Side-chain replacements in a minibinder against phosphoribosylpyrophosphate synthetase

The starting design was a helical minibinder of 67 residues, modelled with its second helix lying across strands and loops of its target, phosphoribosylpyrophosphate synthetase from Hymenobacter rubripertinctus.

Target sequence: MHTLPTLSQTLAQLKKAGYTEDFNLHGDYLAGQRSAIRLAPSEFVVDQHFRFEGPSDPADEAVLYAISSARFNLKGTLVNGYGTSSDEATDRLLRAIQQQTP

Starting binder: SDLYEKAAAKIKELVEKNRKQATTEEGREILYYKLKNKLNEALYGAAPEERERVYAKIIKEIEEMLQ

In silico complex, binder last:
Amino acid sequence: MHTLPTLSQTLAQLKKAGYTEDFNLHGDYLAGQRSAIRLAPSEFVVDQHFRFEGPSDPADEAVLYAISSARFNLKGTLVNGYGTSSDEATDRLLRAIQQQTP
Amino acid sequence: SDLYEKAAAKIKELVEKNRKQATTEEGREILYYKLKNKLNEALYGAAPEERERVYAKIIKEIEEMLQ
Repeated sequence: MHTLPTLSQTLAQLKKAGYTEDFNLHGDYLAGQRSAIRLAPSEFVVDQHFRFEGPSDPADEAVLYAISSARFNLKGTLVNGYGTSSDEATDRLLRAIQQQTP
Repeated sequence: SDLYEKAAAKIKELVEKNRKQATTEEGREILYYKLKNKLNEALYGAAPEERERVYAKIIKEIEEMLQ
């Protein structure tokens, strides 16, 4: 293992690998900003995940997910900087994403 | 650009201008995504006609947090 890449470097590497969609959590869907496609939990898989921590603050954690959908021929990234949402549907979606994480 | 693109640009600006909360480039990257997630979730949860008001409210909260 060489030195750990930054979040920005990892995003750039994933973009070169075809993960070009910018996903966001939207209620019980994973929403693609560029495509306007909404993915239910059964319509995507988590291909990879990467964890990033700030050196001095536990609240500085983020997880980067590389996500693909065979149904929509779509690949993209999701960066989650919060562990828990106040929205129950969003919390269920995030937990489903975390459980799929290889 | 739509409101989500506007939000992303504004959050990036605020994080870069207010370096007290994150003094390293990596820390600012993480903070950017945490704040972007917060704003996007709030915008999604709001009725379309309320989204500009929610945007303004959350941006003000973020500005205060970054002080």

The binder's Glu29, Ile30 and Tyr33 covered a largely hydrophobic target patch including Leu7, Leu11, Phe52 and Val79. Further along, its Lys36, Asn37, Asn40 and Glu41 made polar contacts. All structures and outcomes here were computed, with each verdict resting on a prediction model's score for the interface and none on an experiment. Replacements always refer to the binder, and the parent sequence means the best design up to that point.

The first candidate was p.Glu29Asp/p.Lys36Ile/p.Lys38Tyr. Glu29 had rested on the target's Leu7 and Ser8, Lys36 had formed a salt bridge with its Asp22, and Lys38 had no stable partner. The set was predicted to be harmful, and the model could no longer place the binder reliably. Losing the salt bridge may have mattered, but no single replacement could be blamed.

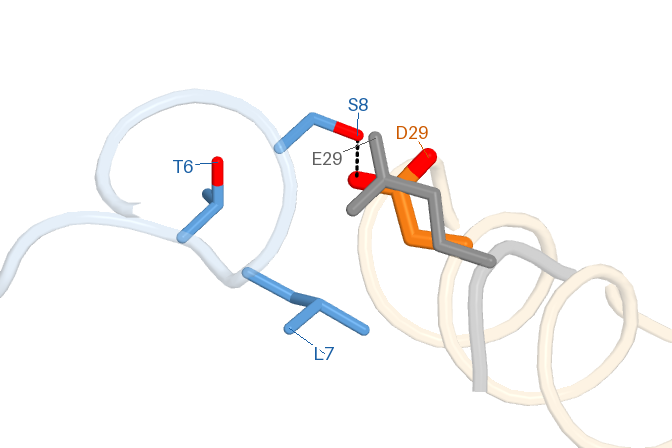
Close-up of p.Glu29Asp near Thr6, Leu7 and Ser8, with the old side chain gray, the new one orange and target residues blue. In every panel, a dashed line is a polar contact in that particular model; some don't hold up in repeat predictions, and the text doesn't count them.

Next, p.Tyr44Phe removed the hydroxyl from a ring lying against the target's His26 and Gly27. It was predicted to be harmless, though no improvement, and was not adopted. Phenylalanine packed on the target's His26, Tyr29 and Ala31, suggesting that the ring alone sufficed in this setting.

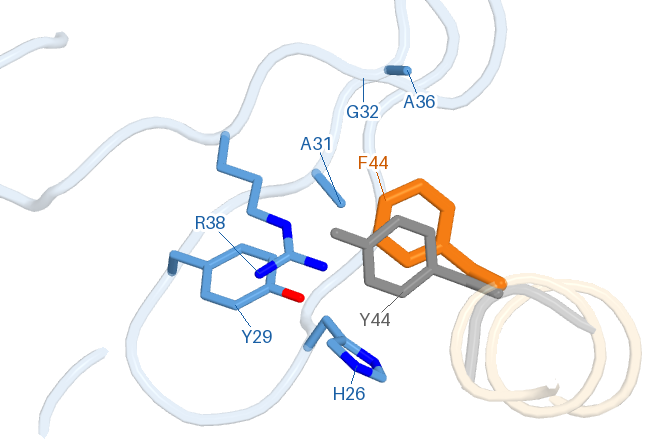
Close-up of p.Tyr44Phe with target His26, Tyr29 and Ala31, the old binder overlaid on the new pose.

With p.Asn37Gln, the candidate lengthened a residue that hydrogen-bonded to the target's Asn80 and the backbone of Val79. It scored about level with the parent sequence, which stayed in place. Glutamine only grazed the target's Leu25, Leu78 and Val79, so those hydrogen bonds seemed dispensable at this stage.

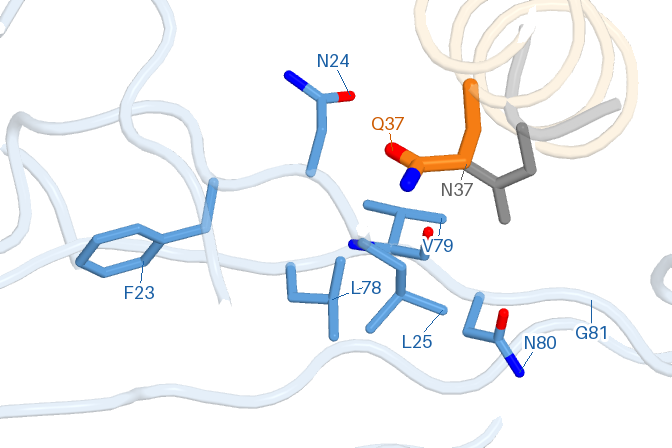
Close-up of p.Asn37Gln among target Leu25, Leu78, Val79 and Asn80.

In p.Glu29Gln/p.Lys34Pro/p.Glu41Asp, Glu29 had contacted the target's Leu7 and Ser8, Lys34 had brushed the region around its Asp60 and Gly81, and Glu41 had hydrogen-bonded to its Ser85. This candidate was inferior by the score and had no dependable binding position. Proline lacks the backbone NH needed within a helix, making it a plausible but unproven culprit.

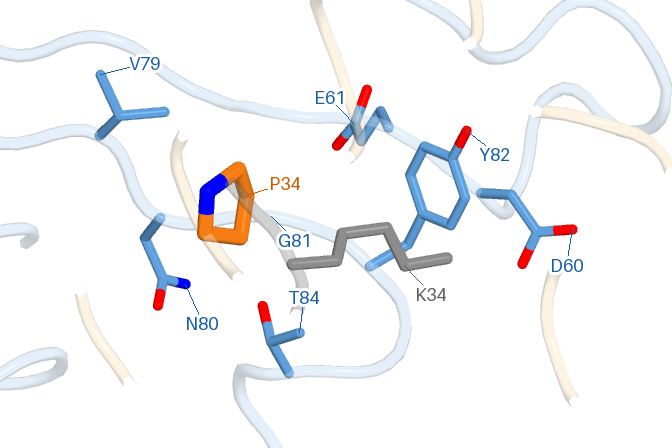
Close-up of p.Lys34Pro near target Asp60, Glu61, Gly81 and Tyr82.

The pair p.Tyr33Glu/p.Glu41Asp altered the tyrosine covering the target's Leu7, Leu11 and Val79, and the glutamate bonded to its Ser85 beside the negatively charged Asp87. It was predicted to be helpful and became the parent sequence. Glu33 packed only on Val79, while Asp41 hydrogen-bonded to the target's His26, and the binder's Glu5 gained a salt bridge to the target's Arg34. The new polar contacts may have outweighed the lost hydrophobic packing.

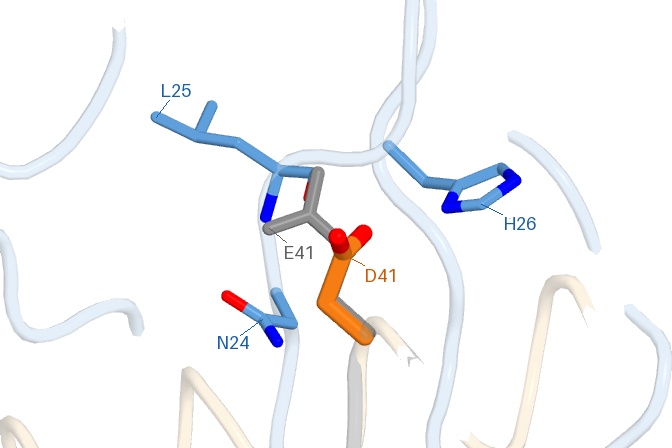
Close-up of p.Glu41Asp with target Asn24, Leu25 and His26, the old binder overlaid on the new pose.

Then p.Asp41Glu restored the longer acid in place of the aspartate bonded to the target's His26. The result was inferior by the score. Glutamate merely skimmed the target's Asn24, Leu25, His26 and Thr90, so in this pose the shorter side chain apparently fitted the histidine better. Asp41 stayed.

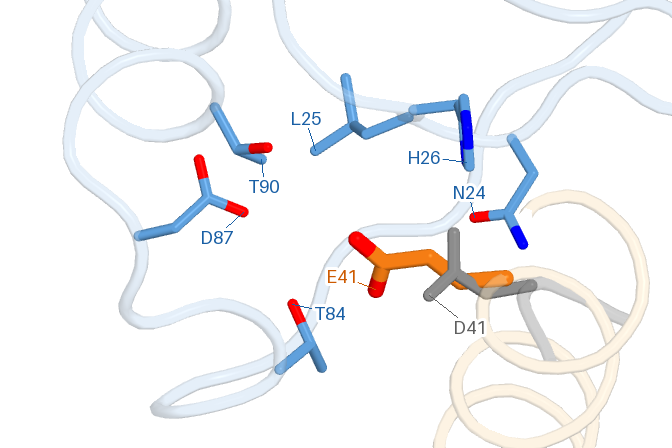
Close-up of p.Asp41Glu near target Asn24, Leu25, His26 and Thr90.

The following candidate combined p.Glu29Leu/p.Glu33Tyr/p.Lys36Arg. Glu29 had hydrogen-bonded to the backbone of the target's Leu7 and Ser8, Glu33 had touched its Val79, and Lys36 had paired with its Asp22. Superior by the score, this became the parent sequence. The pose shifted, with Leu29 packing on Leu7 and Ser8, and Tyr33 again covering Leu7, Leu11 and Val79. Arg36 kept the salt bridge and added hydrogen bonds to the target's Asn24 and Gln33. Better hydrophobic coverage and arginine's broad hydrogen-bonding head could both have contributed.

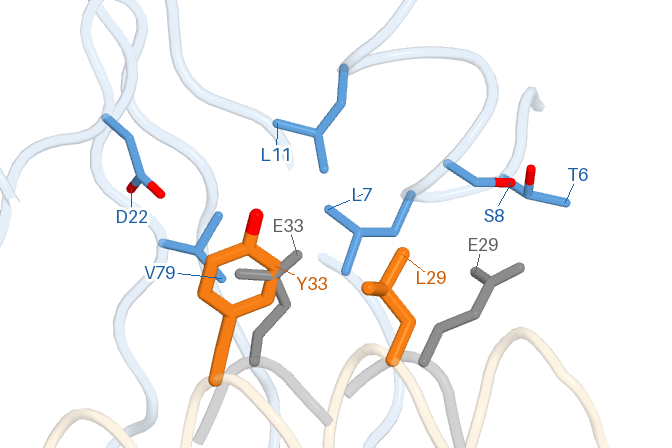
Close-up of p.Glu29Leu/p.Glu33Tyr with target Leu7, Ser8, Leu11 and Val79.

In p.Glu5Arg/p.Ala8Val/p.Glu26Thr, Glu5 had leaned on the target's Arg34, Ala8 had just reached its Gln33, and Glu26 had hydrogen-bonded to its Thr6, Leu7 and Ser8. The combination was predicted to be harmful. Arg5 and Val8 found no lasting partners, and Thr26 made only faint contact. Threonine was probably too short to replace the glutamate at the start of the target's helix, although its effect was not isolated.

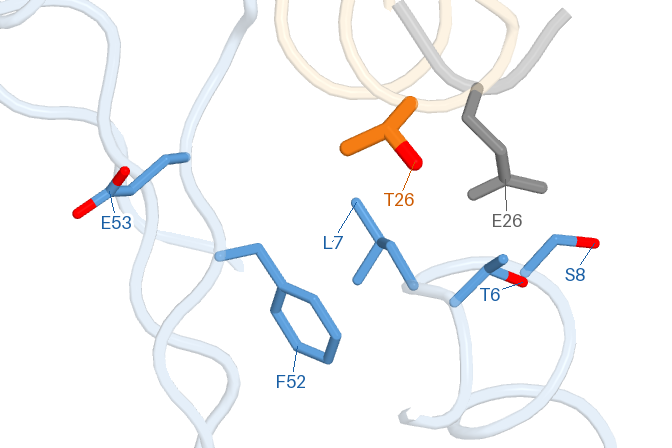
Close-up of p.Glu26Thr beside target Thr6, Leu7, Ser8 and Glu53.

Next came p.Asp41Glu on the current parent sequence, where Asp41 hydrogen-bonded to the target's Ser86 and lay close to its Asp87. It was predicted to be helpful and was kept. Glu41 only lightly touched Ser85 and Ser86, but the binder's Gln21 now packed on the target's Asp60, and Arg36 bonded to the backbone of the target's Phe23. Easing repulsion from Asp87 may have let the helix settle. The same replacement had thus gone opposite ways in different surroundings.

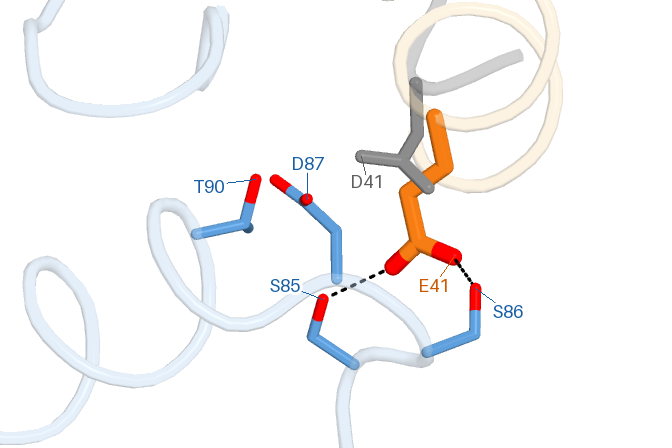
Close-up of p.Asp41Glu near target Ser85, Ser86 and Asp87.

The set p.Asn18Asp/p.Leu29Val/p.Lys38Leu changed Leu29, which sat on the target's Leu7 and Ser8, along with Asn18 and Lys38, which grazed its Asp60 and Thr84 respectively. It proved inferior by the score. Val29 retained only Leu7, and the other two had no steady contacts. Valine's shorter reach, or a new acid near Asp60, could have been responsible.

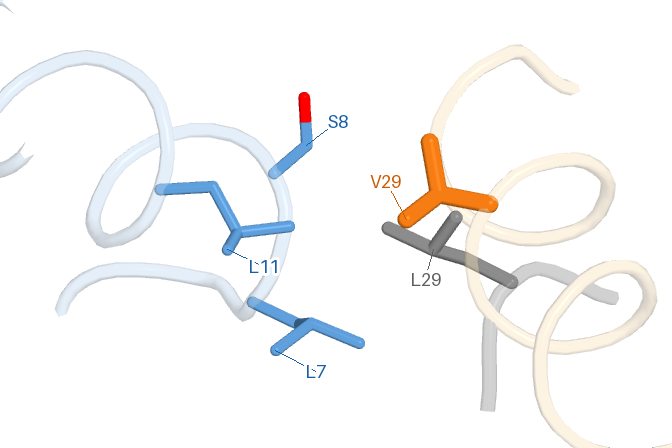
Close-up of p.Leu29Val against target Leu7, Ser8 and Leu11.

With p.Pro48Glu, the change fell on a residue in the third helix with no regular target contact. It was predicted to be harmful. Glutamate found no partner either, while the binder's Gln21 and Asn40 lost their packing on the target. The local contacts did not explain this, though proline may have helped set the start of that helix.

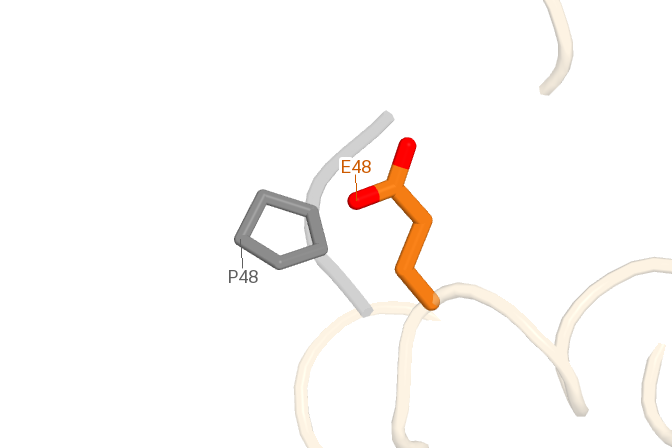
Close-up of p.Pro48Glu, the old binder overlaid on the new pose, with no target residue near enough to draw.

Arginines entered together in p.Glu26Arg/p.Gly27Arg/p.Lys38Arg. Glu26 had bonded to the target's Thr6 and the backbone of Leu7 and Ser8, while Gly27 and Lys38 had brushed its Pro55 and Thr84 respectively. This candidate was far inferior by the score. The pose moved, Arg26 turned to the target's Phe52 and Glu53, Arg27 formed a salt bridge with its Asp60, and Arg38 had no stable contact. The new bridge apparently could not offset the disruption, which included Tyr33 leaving the target's Leu7.

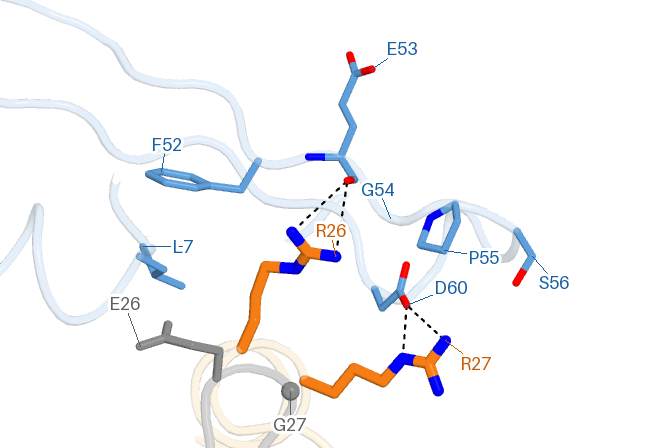
Close-up of p.Glu26Arg/p.Gly27Arg with target Phe52, Glu53, Pro55 and Asp60.

The single replacement p.Arg36Leu removed the residue that paired with the target's Asp22 and hydrogen-bonded to its Asn24 and Phe23 backbone. It was predicted to be very harmful. Leucine made no lasting contact, and the binder's Asn40 also lost its hold on Asn24. A nonpolar side chain presumably left this polar site unsatisfied.

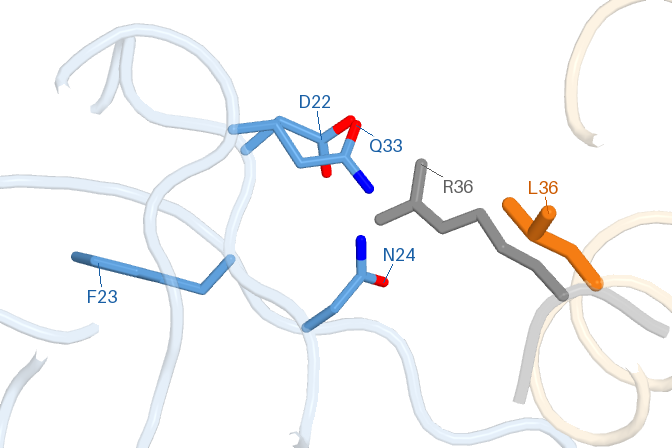
Close-up of p.Arg36Leu facing target Asp22, Phe23, Asn24 and Gln33.

Another candidate, p.Arg36Phe, put an aromatic ring in place of the same arginine and its bonds to the target's Asp22, Phe23 and Asn24. It was far inferior by the score, and the binder's placement became uncertain. Together with leucine, this suggested that bulk could not substitute for charge and hydrogen bonding here.

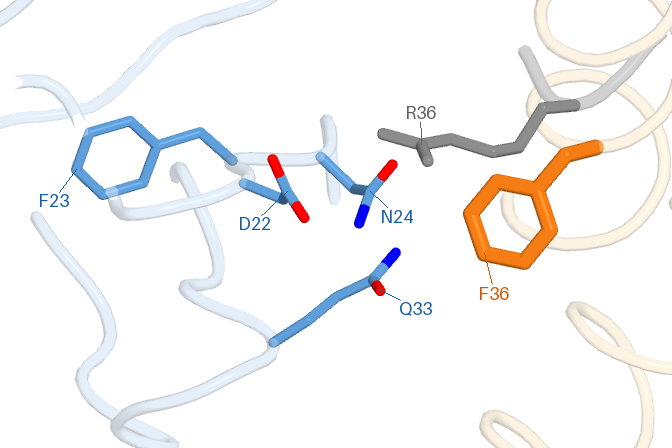
Close-up of p.Arg36Phe facing target Asp22, Phe23, Asn24 and Gln33.

Then p.Tyr44Trp enlarged the ring resting on the target's Gly27 and Asp87. The prediction was that it would be harmful. Tryptophan packed on the target's His26 and Gly27, while the binder's Arg36 and Asn37 lost backbone hydrogen bonds to its Phe23 and Gly81 respectively. Since phenylalanine had been tolerated earlier, the extra size may have nudged the helix out of place.

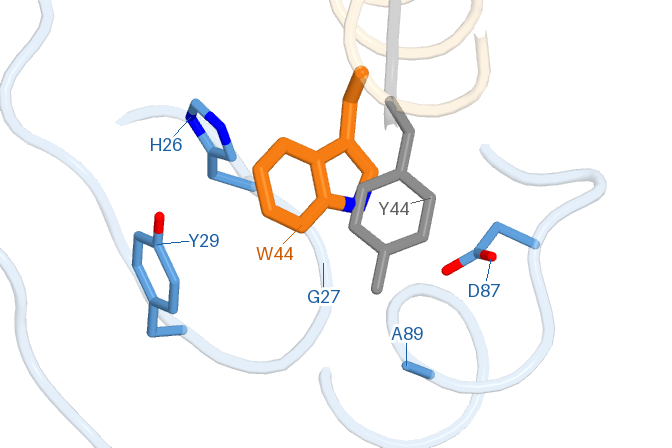
Close-up of p.Tyr44Trp among target His26, Gly27, Tyr29 and Asp87.

In the binder's first loop, p.Thr24Ser took a methyl group from a residue with no consistent target contact. The candidate was inferior by the score. Serine had no partner either, yet the same bonds to the target's Phe23 and Gly81 disappeared. Any effect was probably indirect, perhaps through loop shape.

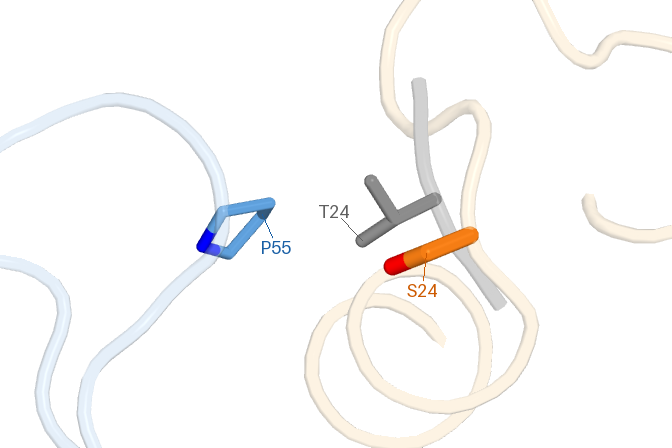
Close-up of p.Thr24Ser near target Pro55.

Just past the second helix, p.Gly45Lys added a side chain at a loop position that had no steady contact with the target. It was predicted to be helpful and entered the parent sequence. Lysine only just reached the target's Asp87, but the binder's Glu41 now packed on that aspartate and Tyr44 hydrogen-bonded to it. A nearby positive charge may have softened the repulsion between the two acids.

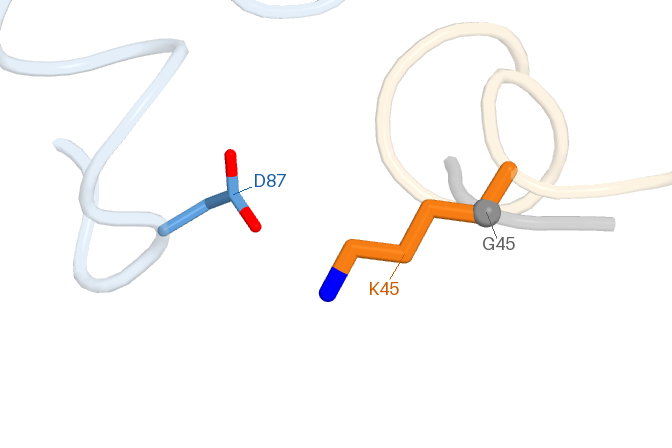
Close-up of p.Gly45Lys near target Asp87.

With p.Asn37Trp, the candidate replaced an asparagine that bonded to the backbone of the target's Val79 and Gly81 and packed on its Tyr82. It was predicted to be very harmful. Tryptophan lay on the target's Leu25 and Asn80 instead, and the binder's Gln21 let go of the target's Asp60. Glutamine had earlier given up hydrogen bonds here without penalty, so bulk was the likelier problem.

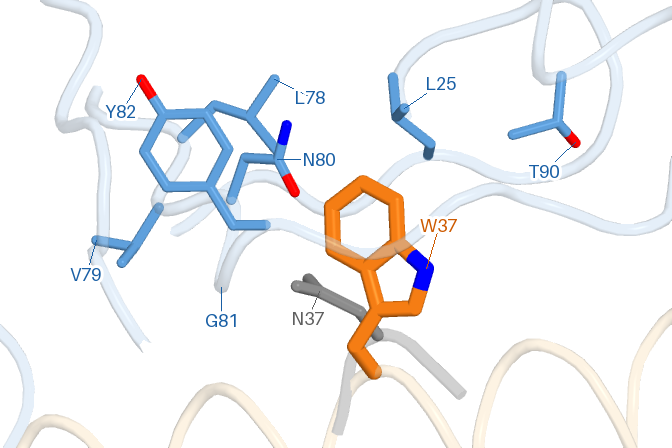
Close-up of p.Asn37Trp among target Leu25, Val79, Asn80, Gly81 and Tyr82.

The best design overall was therefore the candidate that introduced Lys45. It differed from the start by p.Glu29Leu/p.Lys36Arg/p.Gly45Lys, positions 33 and 41 having returned to their original residues. It was far superior to the start by the score, with a confidently predicted interface.

Final binder: SDLYEKAAAKIKELVEKNRKQATTEEGRLILYYKLRNKLNEALYKAAPEERERVYAKIIKEIEEMLQ

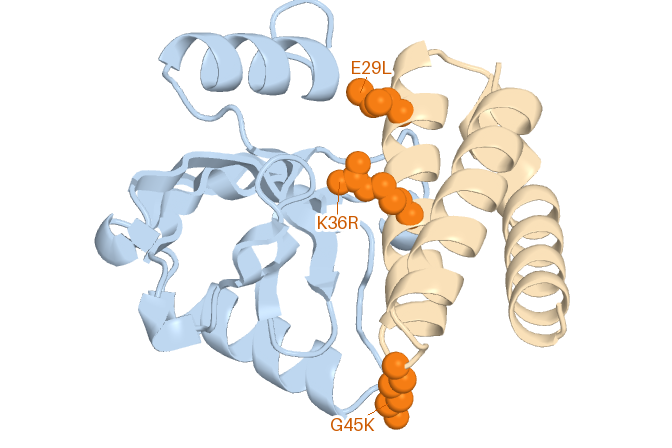
The whole final complex, with the target pale blue, the binder pale orange and side chains differing from the start as orange spheres.

Overall, the predictions favored a second helix with hydrophobic coverage at one end and polar contacts further along. The clearest preference was at binder position 36, where arginine engaged the target's Asp22, Phe23 and Asn24, and both nonpolar substitutes did much worse. Leu29 and Tyr33 covered the target's Leu7 patch, with Glu26 bonding to the adjacent backbone, although these positions were only varied in combinations. Position 37 suited a modest amide against the target's Val79 and Gly81.

Near the target's Asp87, the predictions favored tyrosine at binder position 44 and lysine at 45, while the better acid at 41 depended on the pose. They argued against tryptophan at 37 or 44, against disturbing Thr24 or Pro48 merely because they lacked contacts, and, less certainly, against proline within the second helix or arginines at 26 and 27.